A minibinder for Persephonella beta-lactamase

The starting design is a 69-residue minibinder with three helices, set against a largely helical surface of a beta-lactamase from Persephonella sp. No binder described here has been made or tested, and both the structures and the binding effects are computed.

Target sequence: MLISIEKNILKSLFIFLLFSMLFNSFGEEIEIDEETSIELKRFERACEHGDAEGCNTAASILFSFEIYNEAFFLFKKGCDKLNNAISCYNVGDFFFNGYGSVSKNESKAIKYWKKACEFSIKSNEKYCGGCYSLGNLYLHKNAPKKALYYFSLDCSKDCCEACFEIEDMYKNRLISKREFFNIKNKNKITFETCDFIKKLSDSRSHTEE

Starting binder sequence: MDEELLEELAENFDEVVEYVRKRFKRKGVLKISEYDAMAEALKINYDYVQEVGSDVTLEEIEEAIERRI

Predicted structure:
Amino acid sequence: MLISIEKNILKSLFIFLLFSMLFNSFGEEIEIDEETSIELKRFERACEHGDAEGCNTAASILFSFEIYNEAFFLFKKGCDKLNNAISCYNVGDFFFNGYGSVSKNESKAIKYWKKACEFSIKSNEKYCGGCYSLGNLYLHKNAPKKALYYFSLDCSKDCCEACFEIEDMYKNRLISKREFFNIKNKNKITFETCDFIKKLSDSRSHTEE
Amino acid sequence: MDEELLEELAENFDEVVEYVRKRFKRKGVLKISEYDAMAEALKINYDYVQEVGSDVTLEEIEEAIERRI
Repeated sequence: MLISIEKNILKSLFIFLLFSMLFNSFGEEIEIDEETSIELKRFERACEHGDAEGCNTAASILFSFEIYNEAFFLFKKGCDKLNNAISCYNVGDFFFNGYGSVSKNESKAIKYWKKACEFSIKSNEKYCGGCYSLGNLYLHKNAPKKALYYFSLDCSKDCCEACFEIEDMYKNRLISKREFFNIKNKNKITFETCDFIKKLSDSRSHTEE
Repeated sequence: MDEELLEELAENFDEVVEYVRKRFKRKGVLKISEYDAMAEALKINYDYVQEVGSDVTLEEIEEAIERRI
């Protein structure tokens, strides 16, 4: 009788562990291969020890498997406790898009994108981040002066997309010639590089796939 | 600008973009345009080629990206 009960308990625990380890934020069954699972645990531990890159890497893996609530928790830790610009940017995106159980909240998206923008200015990292996202938001809200301000911050950090948005604002008469050429002259090398790469992209000779 | 580097990046445009995107995604940068990905690849490899002054292959381009991202 006791041996039979122990066998049933072990079987139930085994099924429960397999079942509970395989579900995403939509309640869908997923598989994480052993190598990725080992990496995820390594970066989760790094995050616990205050490594913001560990937080970002672990959260990125979870996000790619649509395990959104756990990804959000790690991004939020990297932002709130570790002042990481990439972490804050992703928290802003969660509030903007409403992933998992996180409800859409524009005010919180703005709050976290502002933190991301501020922290990215202090670092030497060069990506389109919170400043660029704020630029897009204020452009959509028909606030071109604010949009230009934020796009200019990321354009100066070699974000091609932000520089292209400034060009488009000029073409659409949302900013003056003086405003545009002041920014273009301050960022001449970036504009030249980005324009060259756009020409390479446009000149590819045929449709792939 | 190194003509050989530019030719190799242009010939392998889509593969270089995908490699940069993969490397950035692991750092938590979940979205990056092809323009920003290629700009980063160009900057990384331009500095490397100026230091070593050698022919550039796709494998060397990807290795330099891996070390920086």

The binder's first and second helices lie against the target stretch from F196 to R204, and the second also reaches target D158 to F164. The loop between them sets V29 against target I86 and Y127, and L30 against target S60, F63, F75 and N90. Each candidate makes its swaps in the binder and is compared with the baseline, the best design so far.

Once G28N and D36R are introduced, the binder is predicted to become much weaker. Loop residue G28 had made a backbone hydrogen bond to target N90, and D36 in helix 2 had hydrogen-bonded to the backbone of target C160 and E161. The candidate has no reliable placement on the target. Arginine might seem to suit the acidic E161, but both swaps add bulk, and either could be responsible.

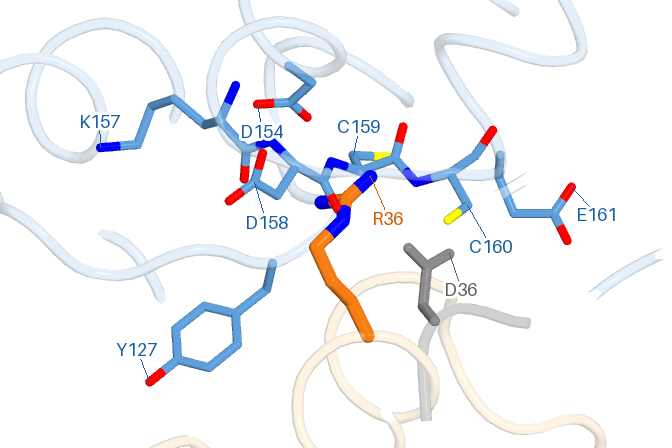
D36R laid onto the earlier pose near target D158, C160 and E161, with the old side chain gray, the new one orange and target residues blue. Dashes in these pictures mark polar contacts in a single prediction; the text follows the consensus of the predictions, so the two can differ.

Introducing F13M and Y35Q sharply lowers predicted affinity. F13 in helix 1 had rested on target I197, L200, S201 and R204, and Y35 in helix 2 on target F164, I197 and K198. Replacing both rings with flexible chains probably removes too much packing surface, and no convincing complex emerges.

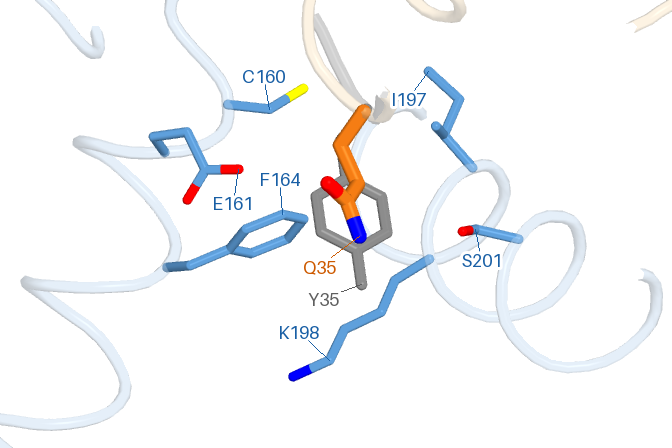
Y35Q beside target F164, I197 and K198.

M38L seems to enhance modelled affinity, and it becomes the baseline. At this helix 2 position, methionine touched only target I197, while leucine also reaches L200, S201 and R204. The binder shifts, F13 gives up most of its contacts, and binder K27 gains a salt bridge to target E125. The branched, less flexible leucine may fit this patch more snugly.

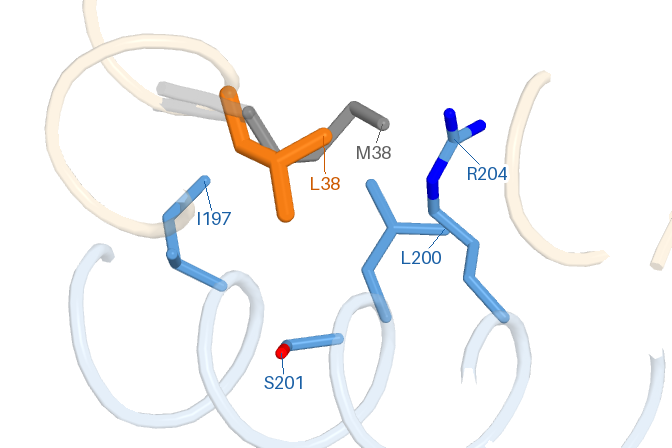
M38L against target I197, L200, S201 and R204.

V29I is expected to weaken binding greatly. Isoleucine meets the same target residues, I86 and Y127, but the binder moves, losing the K27 salt bridge and the contact of L30 with target N90. Even one extra carbon may be enough to displace this loop.

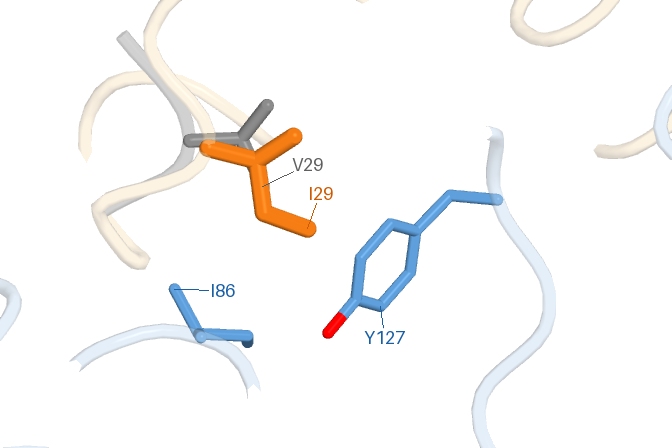
V29I beside target I86 and Y127.

With R26L and G28L, the binder is predicted to bind far more weakly than the baseline. R26, late in helix 1, had made a backbone hydrogen bond to target T57, while G28 lay close to target N56, T57, S60, I86 and N90. No dependable pose remains. Both replacements of G28 fare badly, suggesting little room there, though neither comes alone.

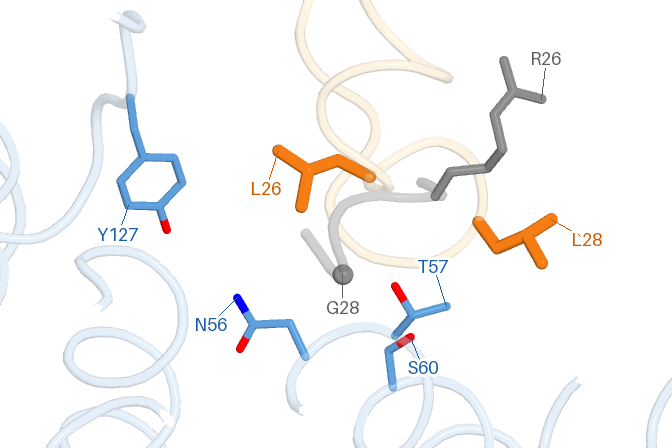
G28L and R26L laid onto the earlier pose near target N56, T57, S60 and Y127.

The F13W variant is set against the baseline, and its predicted binding is inferior. Tryptophan keeps target L200 and adds S201, but binder L38 loses target R204, binder A39 loses target I197, and the K27 salt bridge goes. The larger ring may be nudging helix 2 out of place.

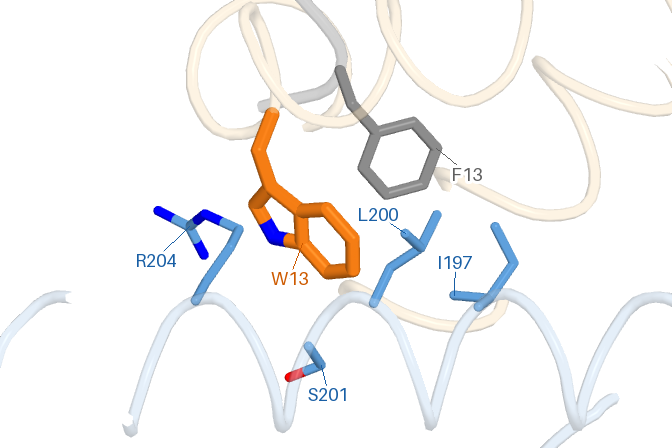
F13W near target I197, L200, S201 and R204, with the old binder laid onto the new pose.

Once D36L is introduced, modelled binding becomes much weaker. Aspartate had been resting on target C128, and with leucine the binder finds no trustworthy position. Since the arginine candidate also fared badly, this spot beside the target's loops may need a short, polar side chain.

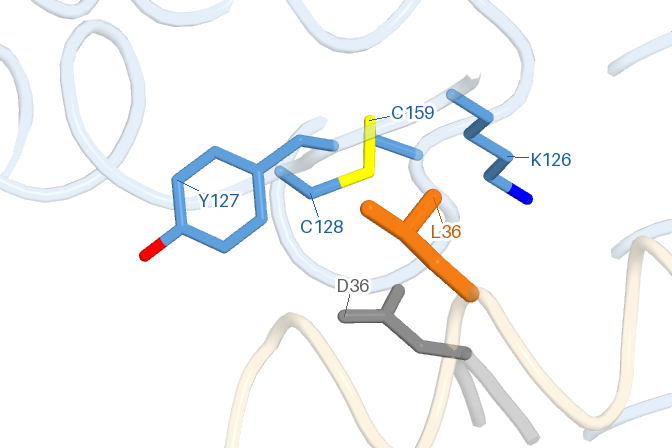
D36L laid onto the earlier pose near target K126, Y127, C128 and C159.

Introducing Y35K lowers predicted affinity steeply. The tyrosine had spread over target E161, F164, I197 and S201, and the lysine candidate has no reliable pose. A possible charge pairing with E161 apparently cannot replace a broad ring on this partly hydrophobic surface.

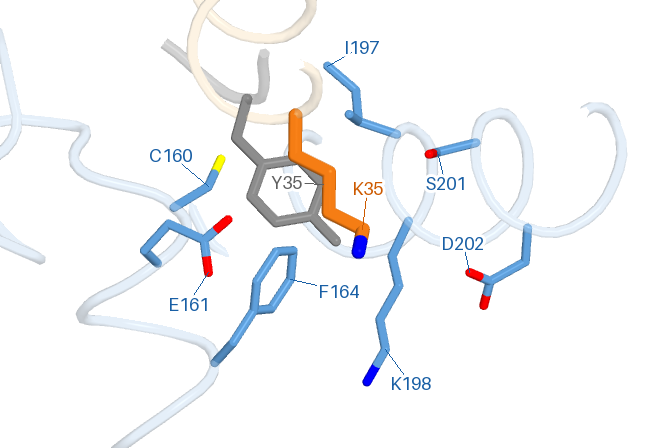
Y35K near target E161, F164, I197 and S201.

E34Q seems to leave modelled affinity about intact, and the baseline stays. In helix 2, glutamate had a hydrogen bond to target S201 and a salt bridge to target R204, whereas glutamine only grazes target E161 and S201. Those polar bonds appear dispensable, although new contacts from binder S33 and Y35 may compensate.

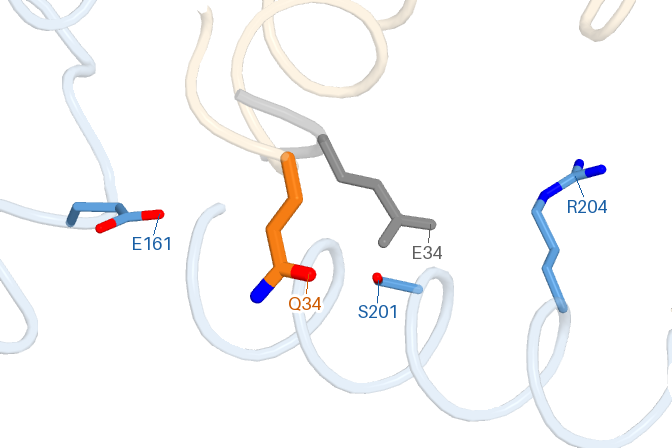
E34Q near target E161, S201 and R204.

Y35Q with L38Y is expected to weaken binding severely. Q35 keeps target F164 and I197 but loses E161 and S201, while Y38 keeps target I197 and L200 but loses S201 and R204. Both cover less of the target than before, so a new ring at 38 does not appear to make up for the one removed at 35.

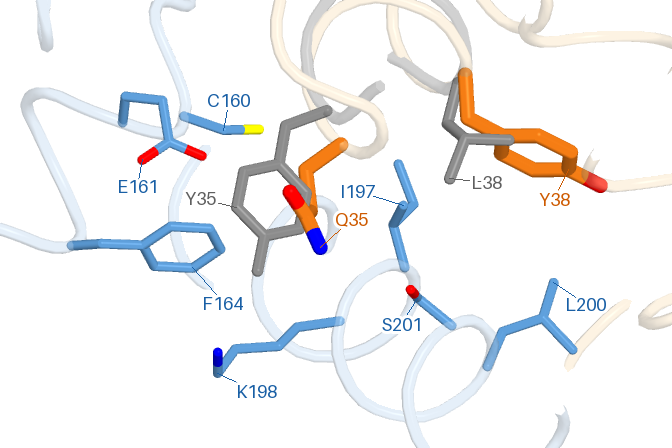
Y35Q and L38Y near target F164, I197, L200 and S201.

With I65R, the binder is predicted to bind much more weakly than the baseline. I65 in helix 3 had sat against target F196 and L200, and no credible pose survives the swap. A charged side chain is probably a poor match for that oily pair.

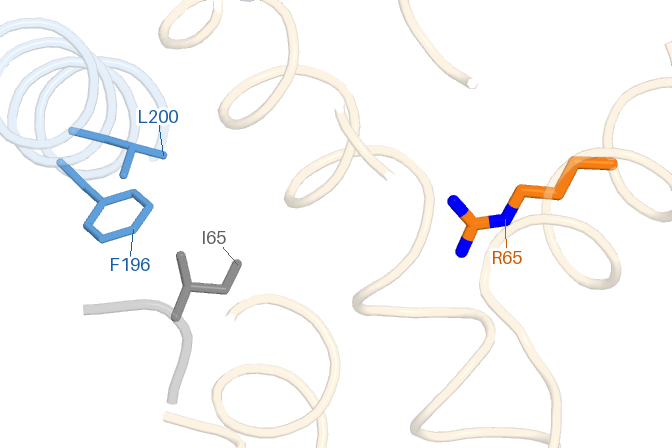
I65R laid onto the earlier pose beside target F196 and L200.

The variant with E34D and I65Y is compared with the baseline, and its computed binding is far inferior. The shorter D34 keeps the hydrogen bond to target S201 but loses the R204 salt bridge, and Y65 touches target F196 but no longer L200. Because E34Q lost that bridge harmlessly, position 65 is the likelier cause, though the swaps are not separated.

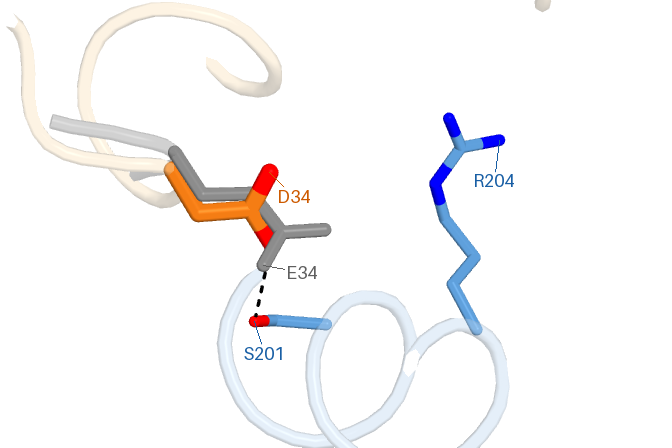
E34D near target S201 and R204.

Once L30Y is introduced, the binder is predicted to become weaker. Leucine had nestled among target S60, F63, F75 and N90, but tyrosine keeps only S60, and binder E34 loses its hydrogen bond to target S201. The longer, rigid side chain probably cannot settle against the two phenylalanines.

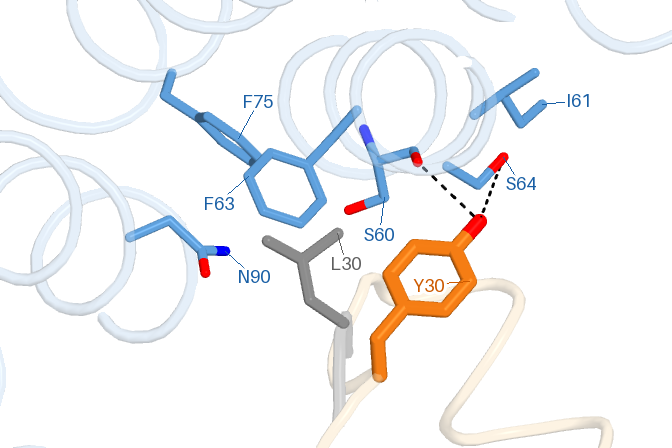
L30Y near target S60, F63, F75 and N90.

Introducing A37V and E59R raises predicted affinity, and both enter the baseline. Position 37 in helix 2 has no consistent target contact before or after. In helix 3, E59 had none either, but R59 forms a salt bridge with target E192, while binder E34 loses its polar bonds. Reversing a charge near an acidic residue plausibly helps, but valine could also contribute from within the binder.

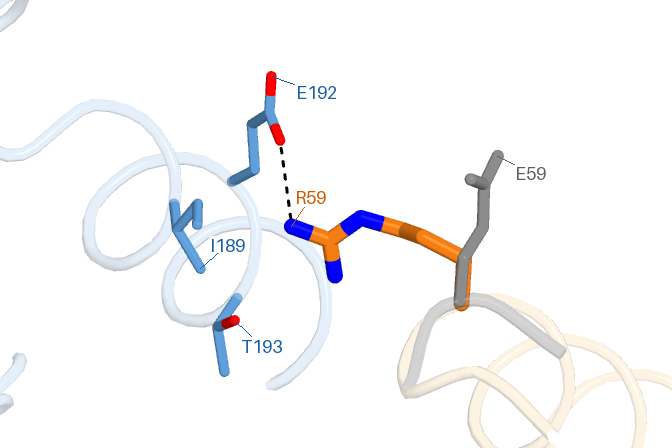
E59R near target I189, E192 and T193.

Y35P with I65T seems to diminish modelled affinity. Proline holds on to target E161 and F164 but loses I197 and S201, and threonine keeps target F196 without L200. Both smaller side chains leave hydrophobic surface uncovered, a likely cost. The contacts do not explain why the loss is milder than with earlier swaps at these positions.

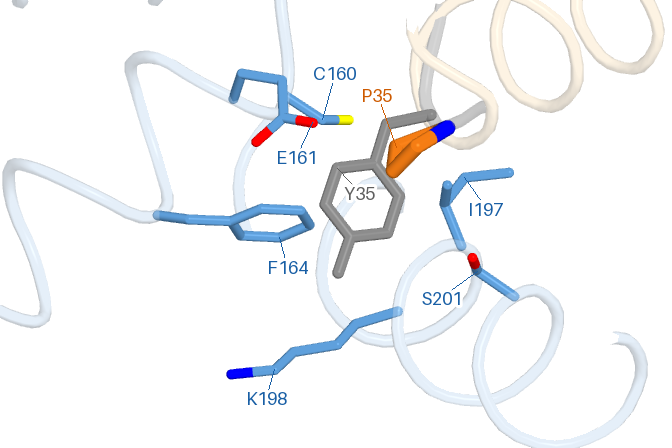
Y35P near target E161, F164, I197 and S201.

A39F is expected to improve binding, and it joins the baseline. Alanine in helix 2 reached only target I197, while phenylalanine also lies against D158, C160, T193 and C194. The ring appears to fill a vacant hollow without costing contacts elsewhere.

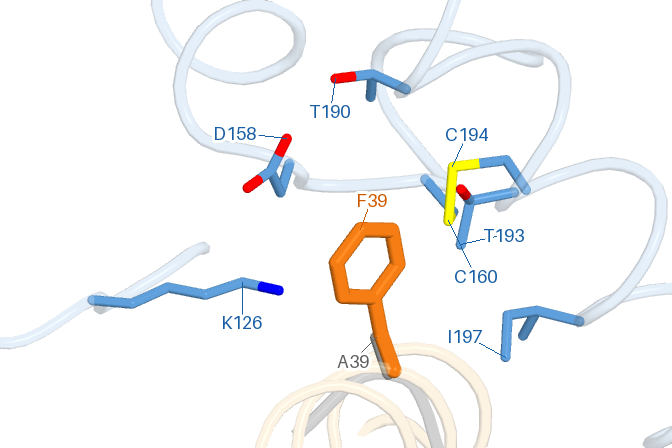
A39F among target D158, C160, T193, C194 and I197.

With K27S and E62S, the binder is predicted to bind more weakly than the baseline. K27, at the end of helix 1, had a backbone hydrogen bond to target N56 and a salt bridge to target E125, and serine makes neither. Position 62 in helix 3 touches target F196 either way. Binder K31 also loses a salt bridge to target D93, so lost charge pairing is a plausible cause, though neither swap is isolated.

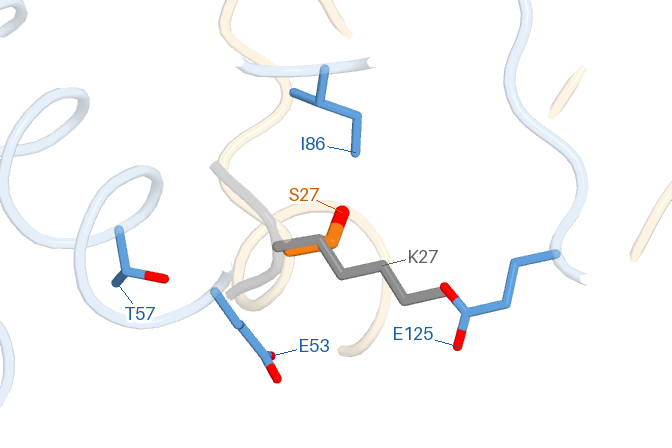
K27S near target E53, T57, I86 and E125.

The best design carries A37V, M38L, A39F and E59R. It is predicted to bind far better than the start, with a confidently modelled interface, although the R59 salt bridge is not among its final contacts.

Final binder sequence: MDEELLEELAENFDEVVEYVRKRFKRKGVLKISEYDVLFEALKINYDYVQEVGSDVTLREIEEAIERRI

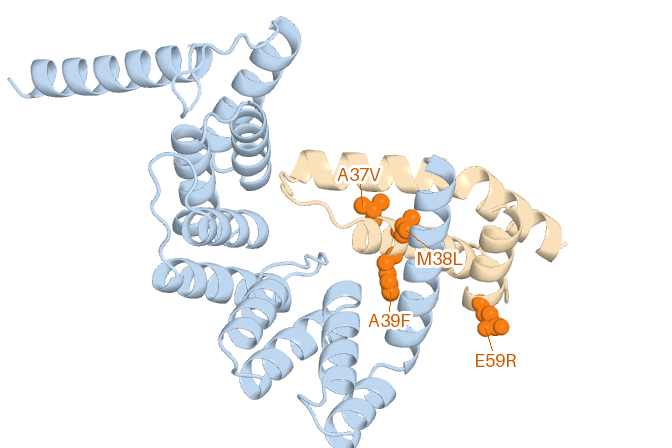
The final complex, with the target pale blue, the binder pale orange and the changed side chains as orange spheres.

The predictions favor a binder that covers the target's hydrophobic patch around F196, I197 and L200 with well-fitted side chains. Helix 2 carries much of this, with tyrosine at 35 reaching target F164, leucine at 38 and phenylalanine at 39. Isoleucine at 65 and phenylalanine at 13 flank them. In the loop, the predictions favor valine at 29, leucine at 30 and, less certainly, glycine at 28, with aspartate at nearby 36. Lysine at 27 and arginine at 59 may help by facing acidic target residues, while the charge at 34 appears optional. The swaps to avoid are those that enlarge the loop residues, F13 or D36, remove the ring at 35, or put a charged or polar side chain at 65.